Q: The target is an antibiotic biosynthesis monooxygenase from Saprospiraceae.

Target sequence: MIKRIVLMEMEPGREALFLDIFEGVKNQIRSRAGCIGLELLQSENEGKTILWTISMWQSEADLESYRTSDLFQKTWSAVKPLFSGKARAWTLNPIETLA

Starting minibinder sequence: SIKEQIEDLQNKVDALTDADPDYDELLKNGGKLKNPVRQKIFKKRAQLVKETKKEIKKLKKQQ

A: Every structure and outcome here is a computed prediction, with no experimental measurement behind it.

Q: Round one is Pro21Glu, in the binder's second helix, where the proline rests against the target's Ala89. Is binding preserved?

A: Preserved and improved, by prediction, so this becomes the running best. Glu21 forms a salt bridge with the target's Arg88, lies against Trp90 and makes a backbone hydrogen bond with Ala89. Nearby, binder Asp20 gains a salt bridge to target Arg4, and binder Asp22 bonds to the backbone of target Thr91. Replacing proline probably helps twice, supplying both a negative charge and a backbone NH for the target's strand.

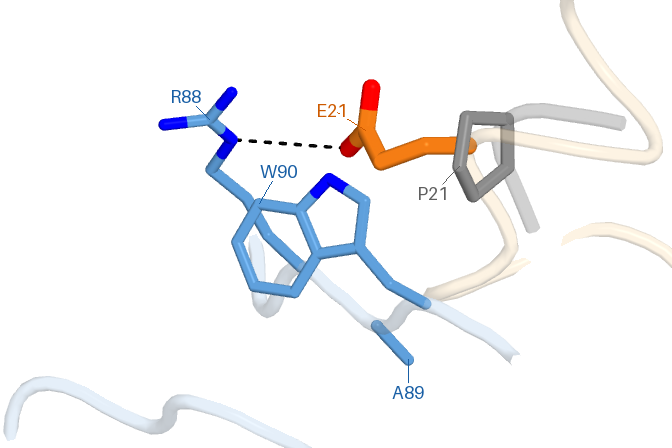
Pro21Glu beside target Arg88, Ala89 and Trp90, with the old side chain gray, the new one orange and target residues blue. The close-ups each come from a single predicted structure, whose polar contacts are dashed; the text counts only contacts that most of the models share.

Q: Binder Asp20, in a loop, now pairs with the target's Arg4 and Arg67. Would Asp20Ile mature affinity?

A: No, predicted affinity erodes sharply. Ile20 only grazes Arg67, and binder Glu21 loses its salt bridge and backbone bond. A hydrocarbon cannot balance the arginines, and the disruption seems to spread to its neighbor.

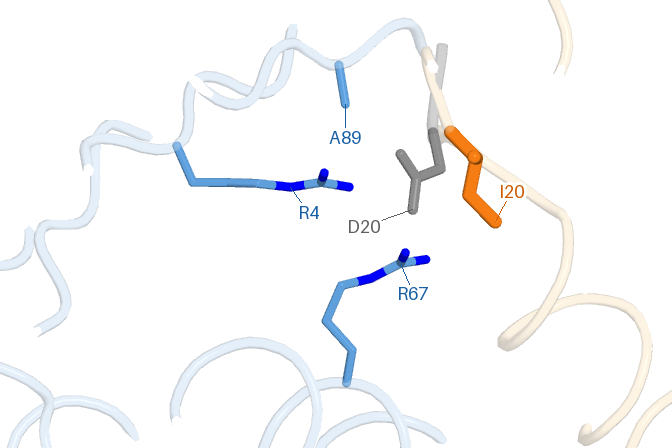
Asp20Ile with target Arg4, Arg67 and Ala89.

Q: Next come Asp18Glu and Glu21Ala together. The binder's loop residue Asp18 hydrogen-bonds to target Arg67 and Trp76 and pairs with Lys80, while binder Glu21 engages target Arg88 through Trp90. Is a gain or loss likelier?

A: A large loss is predicted. Glu18 keeps the aspartate's contacts, and Ala21 keeps the backbone bond but cannot pair with Arg88. Binder Asp22 also lets go of target Thr91. The missing charge or the longer loop side chain could be responsible.

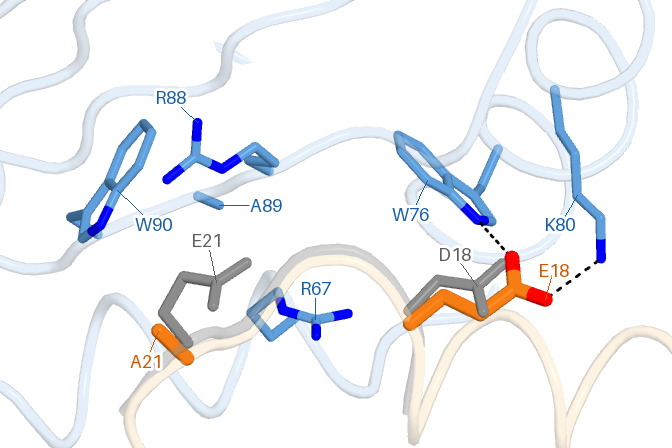
Asp18Glu and Glu21Ala with target Arg67, Trp76, Lys80, Arg88, Ala89 and Trp90.

Q: Binder Asp8, in the first helix, has a backbone hydrogen bond with target Gln73. Binder Ile41, in the third, lies against target Glu60, Ala61 and Glu64. How do Asp8Glu and Ile41Leu together affect affinity?

A: Predicted affinity increases, and both mutations join the running best. Glu8 hydrogen-bonds to Gln73, and Leu41 keeps the same partners. Binder Phe42 now meets target Glu64, and binder Arg45 meets target Thr68. The third helix may be seated better, though neither mutation can be credited alone.

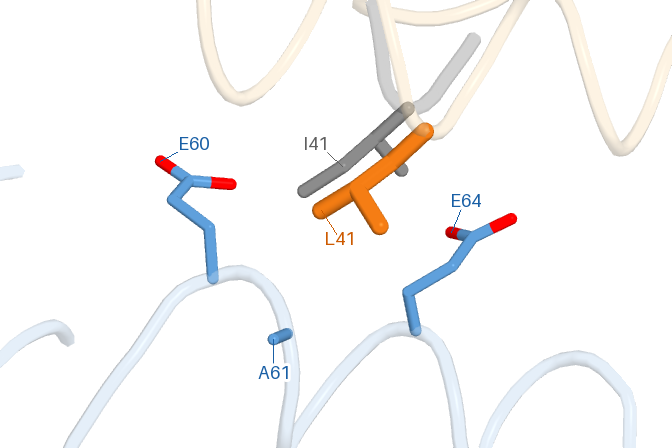
Ile41Leu with target Glu60, Ala61 and Glu64.

Q: Lys12, in the binder's first helix, leans on target Gln73. With Lys12Arg, does the binder hold on any differently?

A: Not really; the modelled hold is about the same, and lysine stays. Arg12 adds a hydrogen bond to Gln73, which may be worth little where water competes for the same groups.

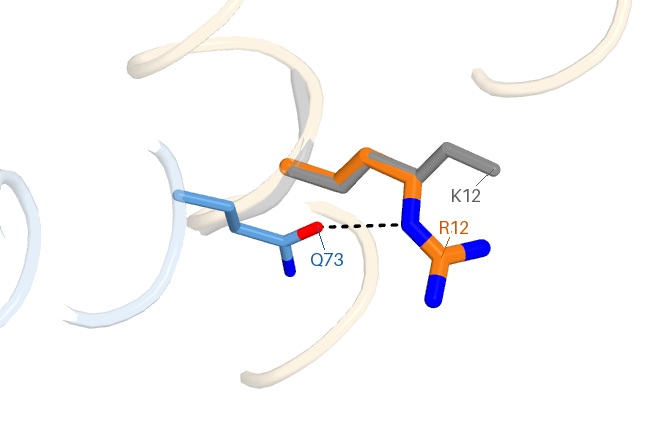
Lys12Arg with target Gln73.

Q: Back to binder Asp18, which touches target Arg67, Trp76 and Lys80. Is binding preserved with Asp18Lys?

A: No, predicted binding is greatly reduced, and the binder finds no reliable placement. A long, positive side chain beside Lys80 and Arg67 probably brings both repulsion and crowding.

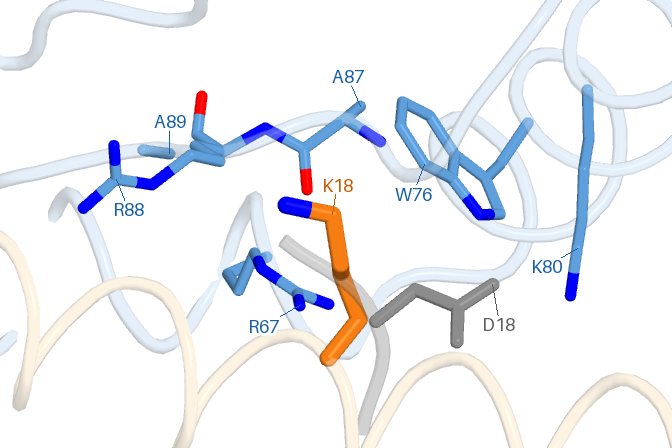
Asp18Lys, laid onto the earlier design's pose, with target Arg67, Trp76, Lys80, Ala87, Arg88 and Ala89.

Q: Ala15, in the binder's first helix, nestles against target Phe72, Gln73 and Trp76, with a backbone hydrogen bond to Arg67. Is Ala15Gln an affinity-maturing change?

A: No, it erodes computed affinity. Gln15 adds hydrogen bonds to the target's backbone at Arg67, Thr68 and Ser69, but leaves Trp76. Binder Ala19 also loses touch with target Arg88, and binder Arg45 with target Thr68. The larger residue likely disturbs a close fit that the new bonds cannot make up for.

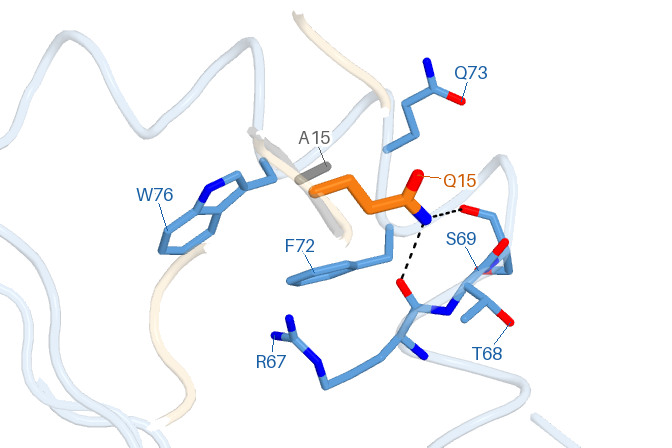
Ala15Gln with target Arg67, Thr68, Ser69, Phe72, Gln73 and Trp76.

Q: Consider Lys12Thr with Asp18Met. The binder's lysine touches target Gln73, and its aspartate bonds to target Arg67, Trp76 and Lys80. Should affinity rise or fall?

A: It is expected to fall steeply, with no dependable bound arrangement. Methionine lacks aspartate's polar oxygens, and threonine is a poor helix former, so either could contribute.

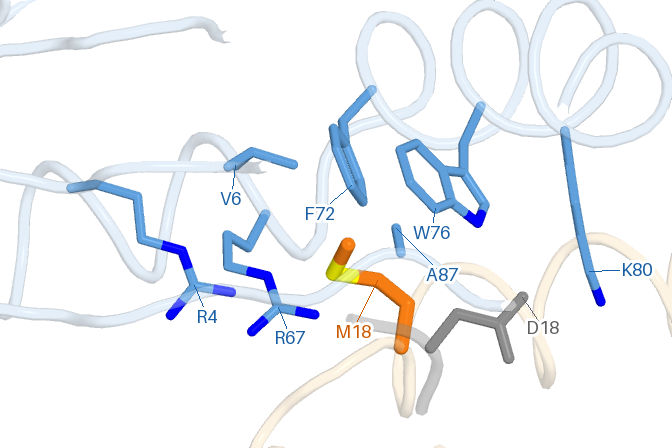
Asp18Met with target Arg4, Val6, Arg67, Phe72, Trp76, Lys80 and Ala87.

Q: Binder Ala15 sits against target Phe72, Gln73 and Trp76. Binder Arg45, in the third helix, pairs with target Glu64, touches Thr68 and lies near the like-charged Arg67. What is the effect of Ala15Tyr plus Arg45Lys?

A: Predicted affinity decreases greatly, and the docking is too uncertain to read contacts from. Tyrosine is plausibly too bulky where glutamine already fares poorly, although the lysine may share the blame.

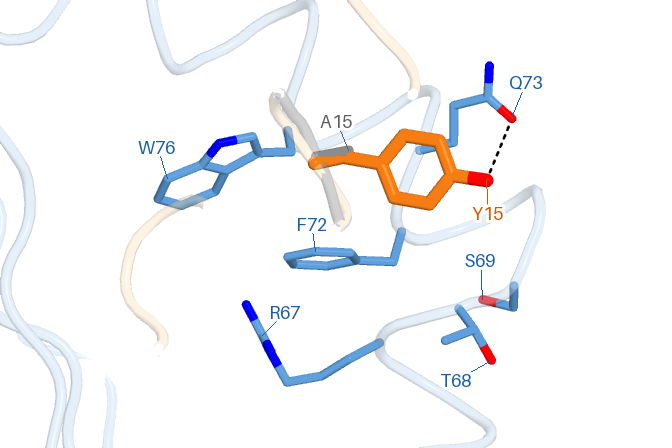
Ala15Tyr with target Arg67, Thr68, Ser69, Phe72, Gln73 and Trp76.

Q: Asp22, in the binder's second helix, pairs with target Arg4 and bonds to the backbone of Thr91. Does Asp22Ser change the binder's hold?

A: Yes, it loosens in the prediction. Ser22 makes no lasting contact, and binder Asp20 loses its own salt bridge to Arg4. The two aspartates appear to hold that arginine cooperatively.

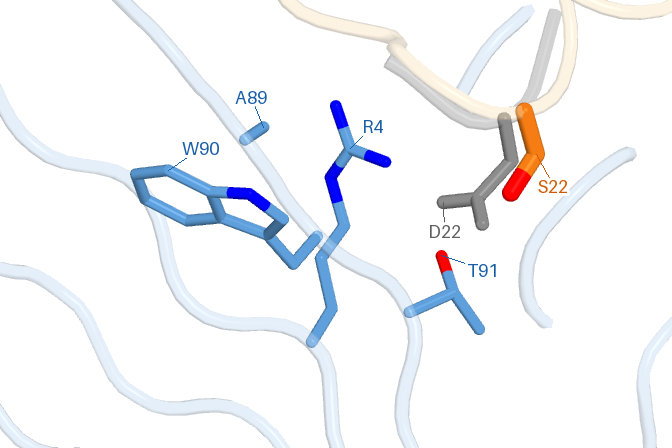
Asp22Ser with target Arg4, Ala89, Trp90 and Thr91.

Q: Binder Asp14, in the first helix, pairs with target Lys80, and binder Leu41 contacts target Glu60, Ala61 and Glu64. Is binding preserved with Asp14Gly and Leu41Ile?

A: No, predicted binding is reduced. Gly14 merely brushes Trp76 and Lys80. Ile41 keeps its partners, but binder Phe42 leaves target Glu64 and binder Asp22 loses target Arg4. Glycine removes a salt bridge and may loosen the helix, though the return to isoleucine could also matter.

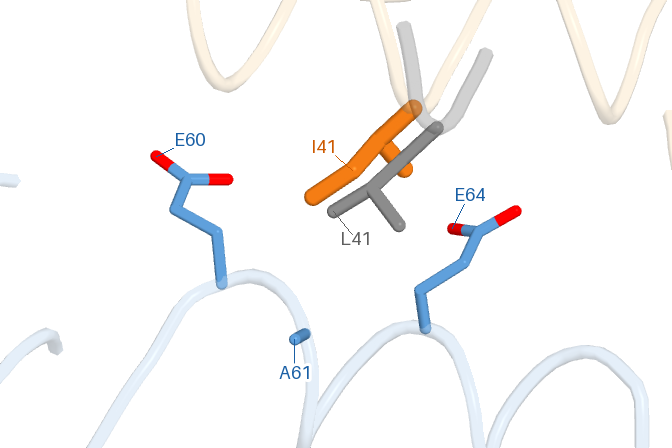
Leu41Ile with target Glu60, Ala61 and Glu64.

Q: Leu16, in the binder's first helix, touches target Thr68, and Phe42, in its third, touches target Glu64. Would Leu16Trp with Phe42Asn mature affinity?

A: No, modelled affinity erodes badly. Trp16 stays on Thr68 and gains a backbone bond with target Arg67, while Asn42 makes no persistent contact. Binder Asp18 loses its bond to Arg67, and binder Asp20 and Asp22 both lose target Arg4. Reshaping these hydrophobic positions may shift the loop out of register.

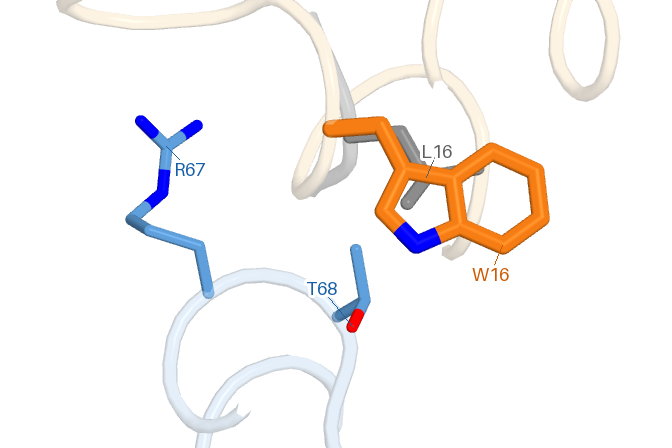
Leu16Trp with target Arg67 and Thr68.

Q: Now Asp18Ser, replacing the binder aspartate that contacts target Arg67, Trp76 and Lys80. Gain or loss?

A: Likely neither; predicted affinity holds, and the running best keeps aspartate. Ser18 retains the backbone bond with Arg67, rests on Trp76 and hydrogen-bonds to Lys80. This suggests that being small and polar matters more here than being charged.

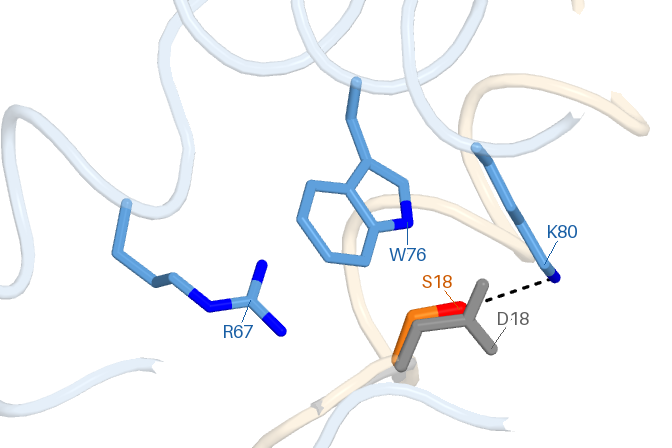
Asp18Ser with target Arg67, Trp76 and Lys80.

Q: Binder Leu26, in the second helix, and Gln39, in the third, have no regular contact with the target. What do Leu26Phe and Gln39Glu do to affinity?

A: Computed affinity increases, and both enter the running best. Neither new residue settles against the target, though binder Arg38 gains contact with target Thr91. The contacts do not really explain the gain; an effect on the binder's own fold is possible.

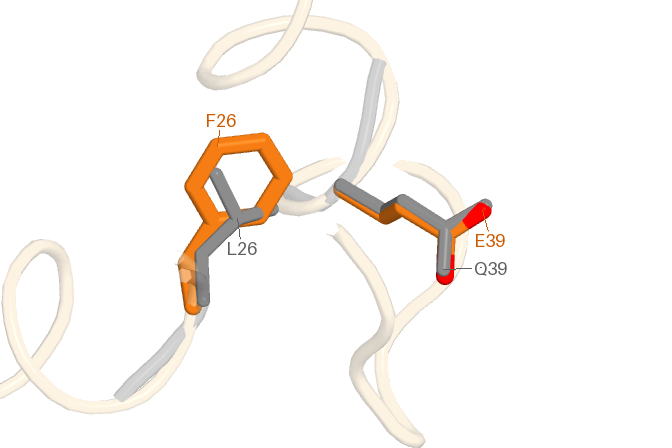
Leu26Phe and Gln39Glu, with no target residue close enough to be drawn.

Q: Binder Leu16 rests on target Thr68. Does Leu16Ile make the binder hold on differently?

A: Yes, the predicted hold weakens. Ile16 still touches Thr68, but binder Asp14, Ala19 and Arg45 lose their respective links to target Lys80, Arg4 and Thr68. Branching close to the backbone may nudge the helix and loop out of place.

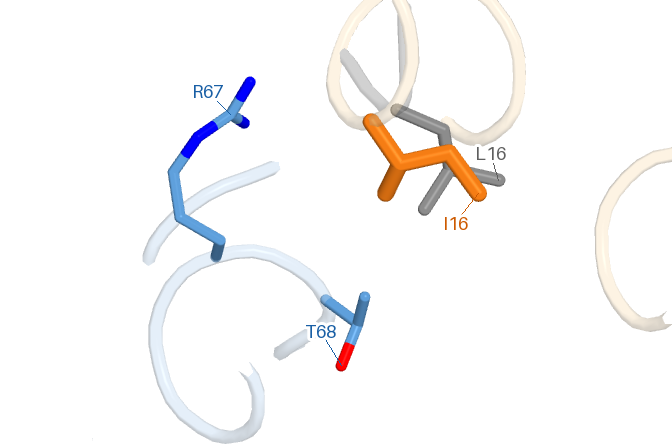
Leu16Ile with target Arg67 and Thr68.

Q: In this running best, binder Asp20 still pairs with target Arg4 and Arg67. Is binding preserved if Asp20Ile is made here?

A: No, predicted binding again drops sharply, this time without a credible bound position. The intervening improvements apparently cannot replace those salt bridges.

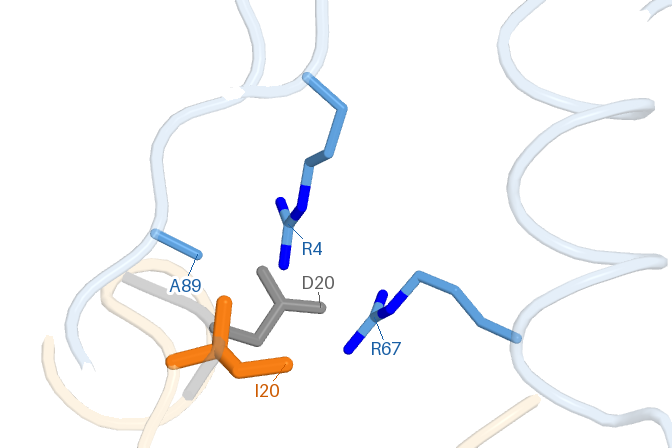
Asp20Ile with target Arg4, Arg67 and Ala89.

Q: Would Asp20Glu, at that same site between the target's arginines, mature affinity?

A: No, expected affinity erodes, though less than with isoleucine. Glu20 keeps both salt bridges, but binder Asp22 loses target Arg4, and binder Ala19 trades its backbone bond with Arg4 for one with target Ala89. The extra length probably displaces the loop, so charge alone is not enough.

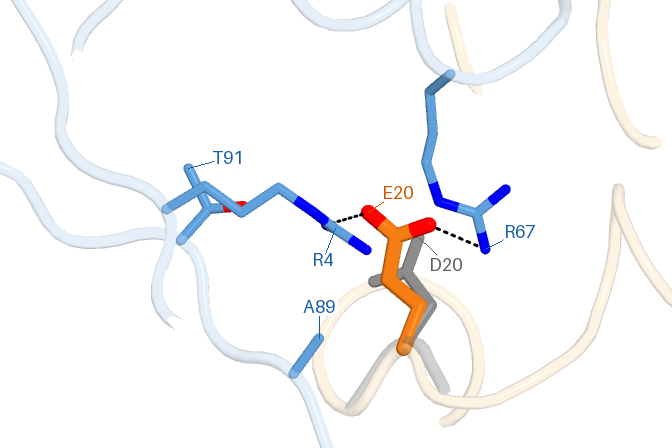
Asp20Glu with target Arg4, Arg67, Ala89 and Thr91.

Q: Which design is best overall?

A: The one carrying Asp8Glu, Pro21Glu, Leu26Phe, Gln39Glu and Ile41Leu. It is predicted to bind far better than the starting design, with a confidently modelled interface.

Final sequence: SIKEQIEELQNKVDALTDADEDYDEFLKNGGKLKNPVREKLFKKRAQLVKETKKEIKKLKKQQ

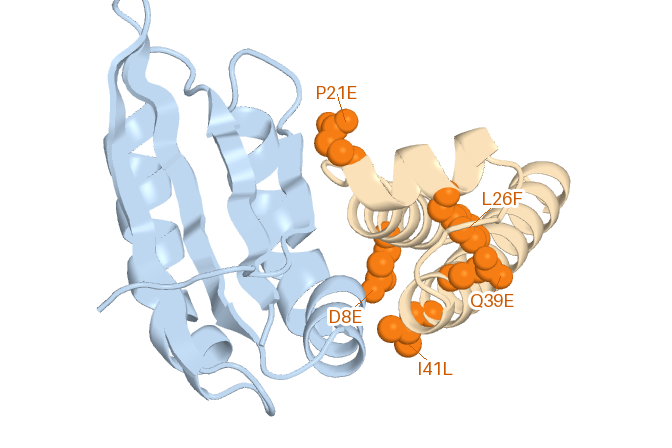
The whole final complex, with the target pale blue, the binder pale orange and side chains that differ from the start as orange spheres.

Q: What does this target want from a binder?

A: The predictions favor an acidic stretch facing the target's arginines. Binder Asp20 pairs with target Arg4 and Arg67, binder Glu21 pairs with target Arg88 and bonds backbone to backbone with Ala89, and binder Asp22 holds target Arg4 and Thr91.

Near the target's Trp76 and Lys80, they favor compact binder residues: alanine at 15, aspartate or serine at 18, and probably aspartate at 14. Leucine suits binder position 16, against target Thr68. The binder's Arg38, Leu41, Phe42 and Arg45 cover the target's Glu60 and Glu64, with the arginines supplying opposite charge, although none of these is tested alone.

The predictions argue against bulk at binder position 15, isoleucine at 16, a long positive residue at 18, a hydrophobic or longer one at 20, and losing the acid at 22. Extra hydrogen bonds alone bring no predicted gain at 12 or 15, and keeping the loop's network intact appears to matter more.